# Tuning an antibody Fv against a globin

The target is a globin from Betaproteobacteria: MSNIAQRLGREVIDTVSRQFYAQIRVHPRLAPIFAVVHDWPQHEAHISHFWWTVLGGDAYLDNQYNVARKHLDIGVTPALVDEWLALFEPVVRQHVVSPDADEWLRKARMIGQSIALMNTPLD

The starting Fv, numbered sequentially along each chain: VH: QVQLVQSGAEVKKPGASVKVSCKASGYTYDFAVMHWVRQAPGQGLEWMGRILIANGKTKYAPRLQDRVTMTRDTSTSTVYMELSSLRSEDTAVYYCARLELYFFEEYYWGQGTTVTVSS VL: DVVMTQSPLSLPVTLGQPASISCKSSQSLVDRRGLTNFNWFQQRPGQSPRRLIYEVSRRVSGVPDRFSGSGSGTDFTLKISRVEAEDVGVYYCMQDYGFRLTFGQGTRLEIK

Backbone model:
Amino acid sequence: MSNIAQRLGREVIDTVSRQFYAQIRVHPRLAPIFAVVHDWPQHEAHISHFWWTVLGGDAYLDNQYNVARKHLDIGVTPALVDEWLALFEPVVRQHVVSPDADEWLRKARMIGQSIALMNTPLD
Amino acid sequence: QVQLVQSGAEVKKPGASVKVSCKASGYTYDFAVMHWVRQAPGQGLEWMGRILIANGKTKYAPRLQDRVTMTRDTSTSTVYMELSSLRSEDTAVYYCARLELYFFEEYYWGQGTTVTVSS
Amino acid sequence: DVVMTQSPLSLPVTLGQPASISCKSSQSLVDRRGLTNFNWFQQRPGQSPRRLIYEVSRRVSGVPDRFSGSGSGTDFTLKISRVEAEDVGVYYCMQDYGFRLTFGQGTRLEIK
């Protein structure tokens, strides 16, 4: 049984990453989060590799994108994660059909909410 | 894919402390939760607490909160659980259990560490 | 404060027959993502626990399809359609809401 990464291929995942971050760059509340990014093609390549591995693919880059570490110091909130997901979902569904799109988005929701939990004071 | 190896069995006297290690190997991510769970002989599983690998933040079970400390060393991919003021009721097998938050489908479990508290 | 209550605590079963284990949570396990933080674990004699089911009904990769999970509200069920000798062990329900775990008491499954 193949995994989602193998079914979609790297080109689809690259396209989703590229199109999503094009929208991020013009988003009034999300764009400032990414103000430190100075090499967007490199950032997008790391994000594509990240999604490739999350979706079951074998790593193909030497270094992995540390999503948790990048977001721990900037105070990502649950509301900001909701906005991020609202932007991400249409891009995924434009290029990926169910059930793979549903599973990719489920993983994205789990990851995003876990990041928010790590950044929010617990009690 | 991820493997957890715990330190060896310990025999302790009441009032002492024990520190159990849990080392992760394989391709691991800092975006993970390490739980500690113990099991007294013939008993069920009892959650002791957890540590978030990325930032070291901890949460402990209320009934152990005064006696348990969890730490991590990211340079060696090792987590430690220390339980102080040991009592005979602390005799148990102690497990580390890791959830990778990018791949939340499985908990990876260590082999267990037997801690015996006797006079 | 979440309490997980299993029944039965002892379950003798004839090989090839179905088995059913019930678990009740003292409160909702649904988080703001709409996900239900409910799991089933198996512990075979002398082994570490392993997860069988997560998110109520999702089977972990490699778990035989004779295992199925279901539930609604705070009531959850693990079913084994045909018990095999290798299924002997203790089964725990577990909630992991907010990365805080609570286990049920365990159900010891034995072949009679």

All structures and binding outcomes here are computed predictions, not assay measurements.

## Light Leu35→Glu

Q: If we introduce light Leu35→Glu, should we expect the binder to improve?

A: No, expect a decline. Leu35 rests against target Met110. Glutamate keeps that contact and adds a salt bridge to target Arg109, but placing a charge beside a greasy methionine may cost more than the bridge returns. Leucine stays.

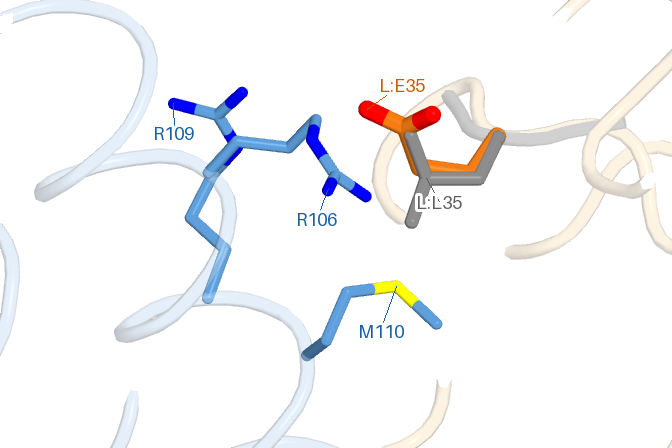
Light Leu35→Glu, with the old side chain in gray, the new in orange, and target Arg106, Arg109 and Met110 in blue. The close-ups each come from a single predicted structure, whose polar contacts are dashed; the discussion ignores those that don't recur across predictions.

## Heavy Leu52→Asp

Q: Does heavy Leu52→Asp compromise binding relative to the parent sequence?

A: No, it is predicted to roughly match it. Both side chains lie against target Met118, so this contact does not seem to require leucine. The change is not kept.

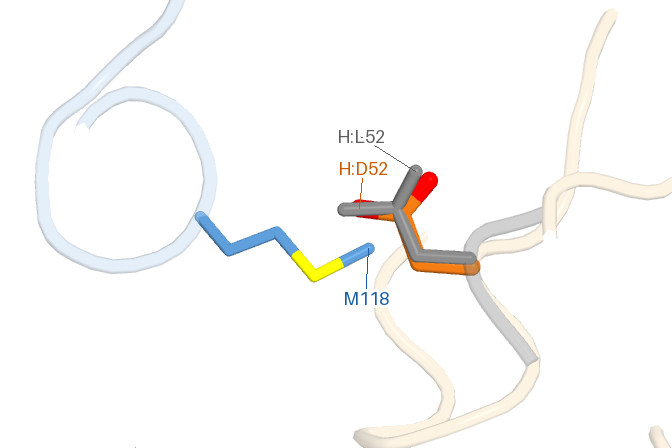
Heavy Leu52→Asp beside target Met118.

## Heavy Tyr27→Gln and light Arg32→Tyr

Q: What is the verdict on heavy Tyr27→Gln with light Arg32→Tyr: tighter, looser or the same?

A: About the same, by prediction. Heavy position 27 loses its hydrogen bond and packing with target Gln64. Light position 32 gives up target Pro78 and Gln113, and its salt bridge to target Asp82 fades to a graze. These contacts look dispensable, but neither change carries forward.

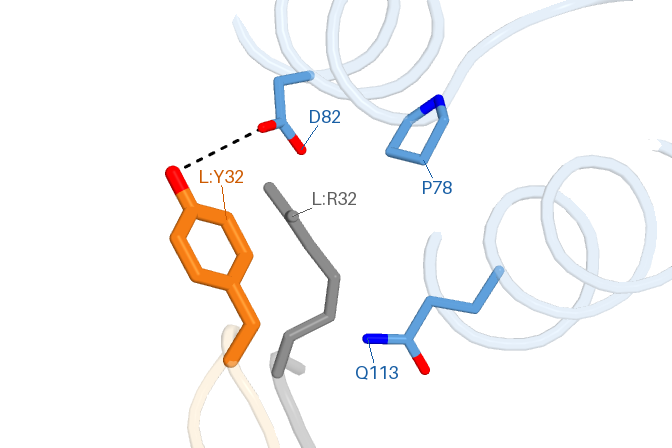
Light Arg32→Tyr with target Pro78, Asp82 and Gln113.

## Heavy Leu52→Thr and light Tyr54→Ala

Q: Can I order heavy Leu52→Thr with light Tyr54→Ala without worrying about losing binding?

A: Yes, predicted binding holds steady. The threonine only brushes target Leu72 and Met118, while heavy Val33 picks up contact with that methionine. The alanine loses tyrosine's faint touch on target Arg106. Salt bridges from light Glu55 and Arg58 also disappear, with no clear net cost. The parent sequence stands.

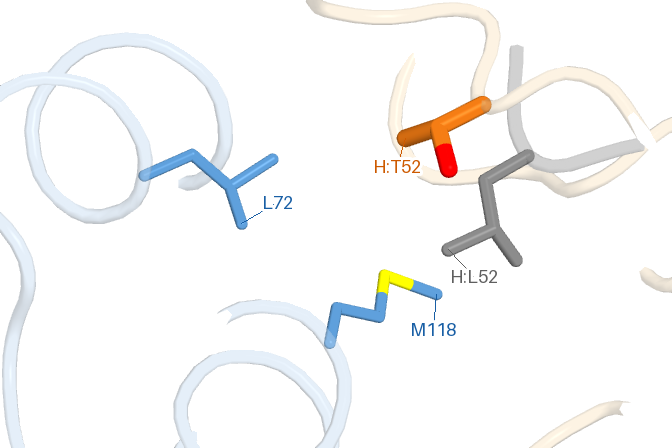
Heavy Leu52→Thr near target Leu72 and Met118.

## Heavy Ala54→Asp and light Arg32→Lys

Q: Should we expect an improvement from heavy Ala54→Asp with light Arg32→Lys?

A: Yes, improvement is expected. Where alanine hardly reaches the target, aspartate forms a salt bridge with target Arg69. The lysine holds none of arginine's contacts in this model, but neighboring light Arg33 gains packing with target Leu85 and a hydrogen bond to target Gln113. The new charge pair is a plausible cause, though neither change is tested alone. Both enter the parent sequence.

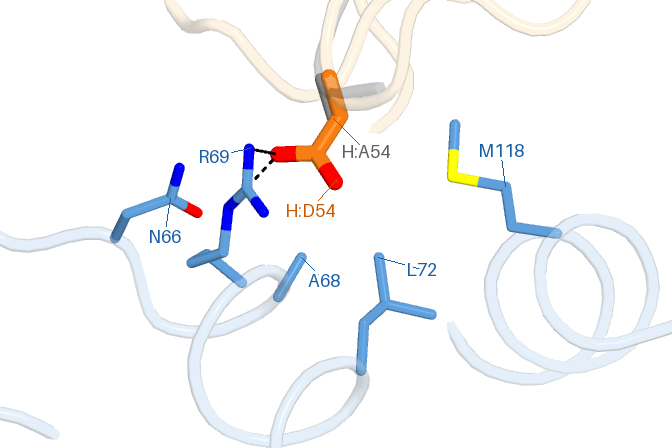
Heavy Ala54→Asp among target Ala68, Arg69, Leu72 and Met118.

## Light Asp31→Asn

Q: Does light Asp31→Asn compromise binding relative to the parent sequence?

A: No, it is a predicted improvement. Both residues sit against target Gln113, so the contacts do not explain the gain. A neutral amide may simply be easier to bury beside glutamine than a charged carboxylate. The change is kept.

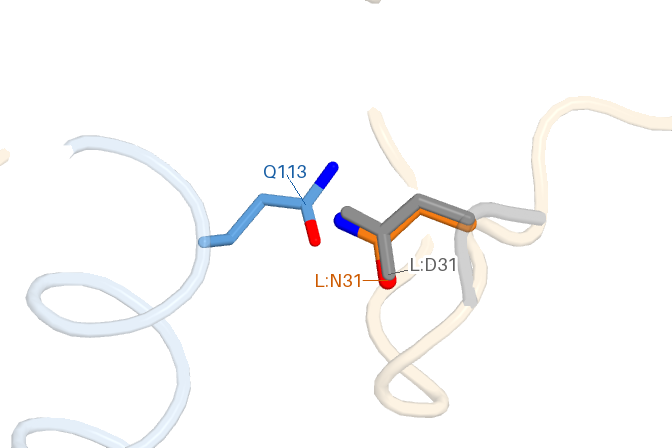
Light Asp31→Asn beside target Gln113.

## Heavy Phe104→Gln

Q: Is binding tighter, looser or the same with heavy Phe104→Gln?

A: Tighter, as modelled. Phenylalanine leans on target Met110. Glutamine preserves that packing and adds hydrogen bonds to the methionine's backbone and to target Ser114, probably satisfying polar groups that the ring cannot. It joins the parent sequence.

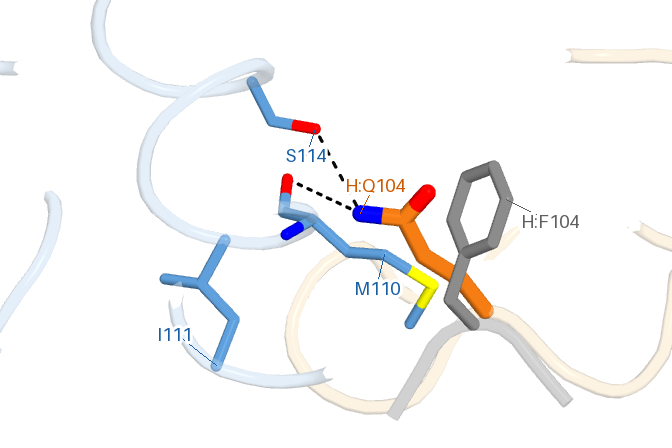
Heavy Phe104→Gln with target Met110, Ile111 and Ser114.

## Heavy Tyr102→Met

Q: Can I order heavy Tyr102→Met without fear of losing binding?

A: Yes, binding is expected to hold. Tyrosine nestles among target Phe50, Val67, Ala68 and Ile111, hydrogen bonding to the backbone of Val67 and Ala68. Methionine lacks those bonds but meets target Phe50 and Val54, suggesting that hydrophobic bulk can suffice. With no gain, tyrosine stays.

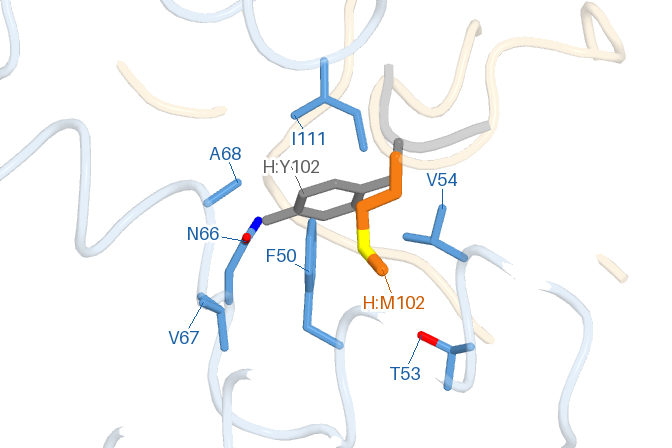
Heavy Tyr102→Met among target Phe50, Val54, Val67, Ala68 and Ile111.

## Heavy Tyr29→His and Tyr102→Ser

Q: If we introduce heavy Tyr29→His and Tyr102→Ser, should the binder improve?

A: No, expect a large decline. Histidine loses the contact with target Gln64. Serine gives up tyrosine's packing and backbone bonds, merely skimming target Met110, Ile111 and Ser114. Since methionine is tolerated here, lost hydrophobic bulk is a likely cause, though the histidine may share the blame. Both are dropped.

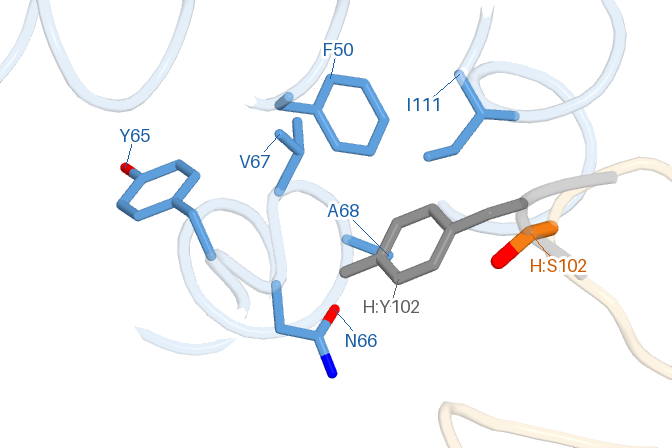
Heavy Tyr102→Ser with target Phe50, Val67, Ala68 and Ile111.

## Light Arg58→Lys

Q: Does light Arg58→Lys compromise binding relative to the parent sequence?

A: Yes, predicted binding suffers badly. Arginine forms a salt bridge with target Glu103 and lies against target Arg106 despite their like charges. Lysine keeps neither contact, the pose shifts, and heavy Phe31, Leu101 and Gln104 each lose some packing. Arginine's reach and flat guanidinium group may matter more than charge alone, and it is retained.

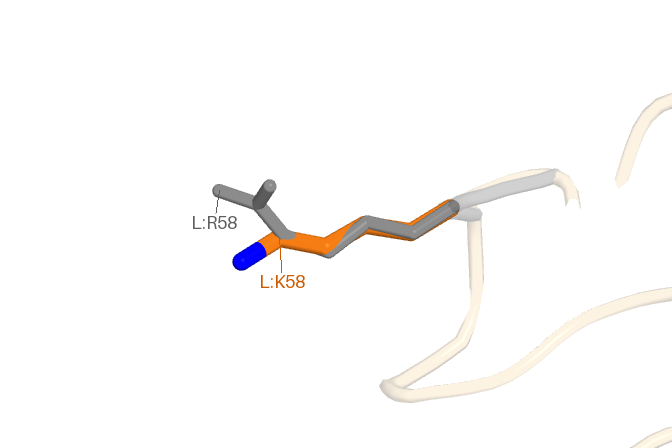
Light Arg58→Lys, with the old binder laid onto the new pose and no target residue close enough to draw.

## Heavy Phe31→Thr

Q: What is the verdict on heavy Phe31→Thr: tighter, looser or the same?

A: Much looser, by prediction. The ring spans target Ala68, Ser114, Ile115 and Met118, whereas threonine reaches only target Arg69 and Met118. Heavy Tyr102 also loses a backbone hydrogen bond, and light Phe99 parts from target Met118. The ring appears to fill this patch and support its neighbors, so it stays.

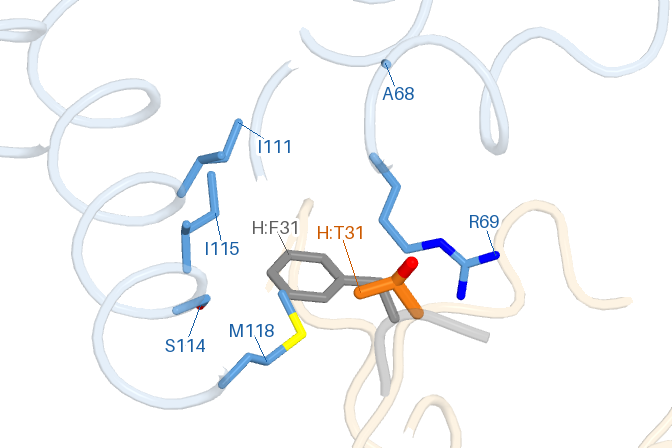
Heavy Phe31→Thr among target Ala68, Arg69, Ser114, Ile115 and Met118.

## Heavy Phe31→Val and Arg50→Ile

Q: Can I order heavy Phe31→Val and Arg50→Ile without worrying about binding?

A: No, predicted binding drops sharply. Of the ring's partners, valine keeps only target Met118, while isoleucine loses arginine's glancing contact with target Leu122. The changes are not separated, but the echo of the threonine trial suggests that a small side chain at heavy 31 falls short even when hydrophobic. Neither is kept.

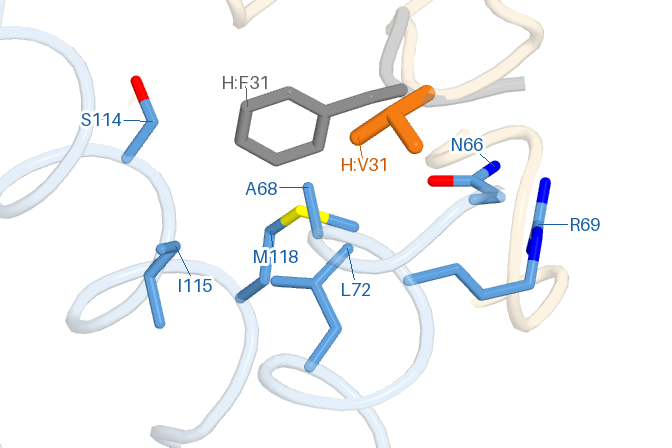
Heavy Phe31→Val with target Ala68, Ser114, Ile115 and Met118.

## Light Tyr54→Trp

Q: Should we expect light Tyr54→Trp to improve the binder?

A: No, expect no meaningful difference. This framework tyrosine grazes target Arg106, and the larger tryptophan reaches target Met110. That methionine already has partners, which may be why another adds little. The parent sequence stands.

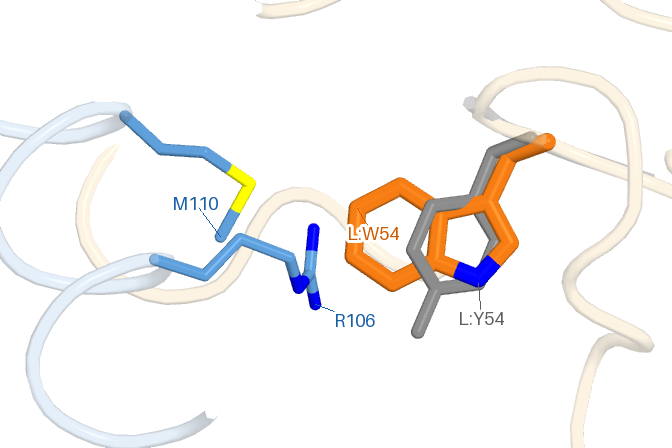
Light Tyr54→Trp near target Arg106 and Met110.

## Light Arg58→Asn

Q: Does light Arg58→Asn compromise binding relative to the parent sequence?

A: Yes, it is predicted to weaken it. Asparagine still touches target Arg106 and hydrogen bonds to it, but the salt bridge to target Glu103 is gone. Light Tyr54 gains contacts with target Glu103 and Met110, perhaps making the loss milder than with lysine. Arginine stays.

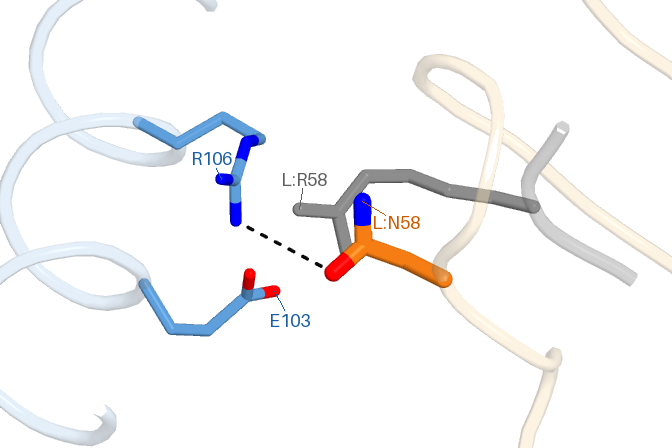
Light Arg58→Asn with target Glu103 and Arg106.

## The resulting design

The best design carries heavy Ala54→Asp and Phe104→Gln with light Asp31→Asn and Arg32→Lys, and is predicted to bind far better than the start: VH: QVQLVQSGAEVKKPGASVKVSCKASGYTYDFAVMHWVRQAPGQGLEWMGRILIDNGKTKYAPRLQDRVTMTRDTSTSTVYMELSSLRSEDTAVYYCARLELYFQEEYYWGQGTTVTVSS VL: DVVMTQSPLSLPVTLGQPASISCKSSQSLVNKRGLTNFNWFQQRPGQSPRRLIYEVSRRVSGVPDRFSGSGSGTDFTLKISRVEAEDVGVYYCMQDYGFRLTFGQGTRLEIK

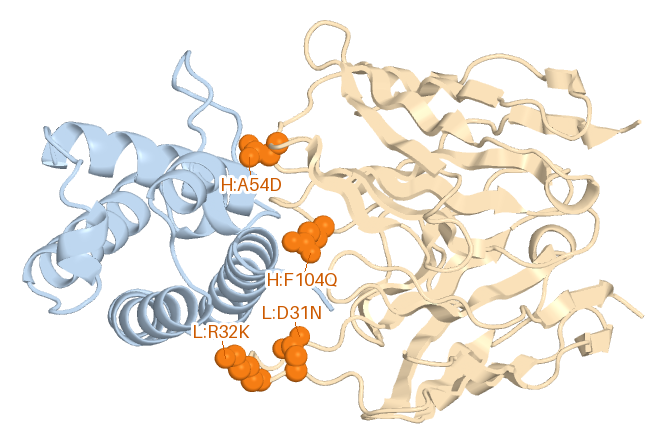
The final complex, with the target in pale blue, the binder in pale orange and the changed side chains as orange spheres.

## What this globin wants from a binder

The predictions favor large hydrophobic side chains at two heavy positions: phenylalanine at 31, against target Ile115 and Met118, and tyrosine or methionine at 102, against target Phe50.

Around them, they favor well-matched polar partners. Heavy Gln104 hydrogen bonds to target Ser114 and the Met110 backbone, and in the final model light Asn31 does so with target Gln113. That model also pairs heavy Asp54 with target Arg69 and light Lys32 with target Asp82, though their benefit is only seen jointly. Light 58 prefers arginine, facing target Glu103 and Arg106.

Heavy 52 and light 54 appear tolerant. The predictions argue against shrinking heavy 31, putting glutamate at light 35, swapping light Arg58 for lysine or asparagine and, less certainly, placing a small polar residue at heavy 102.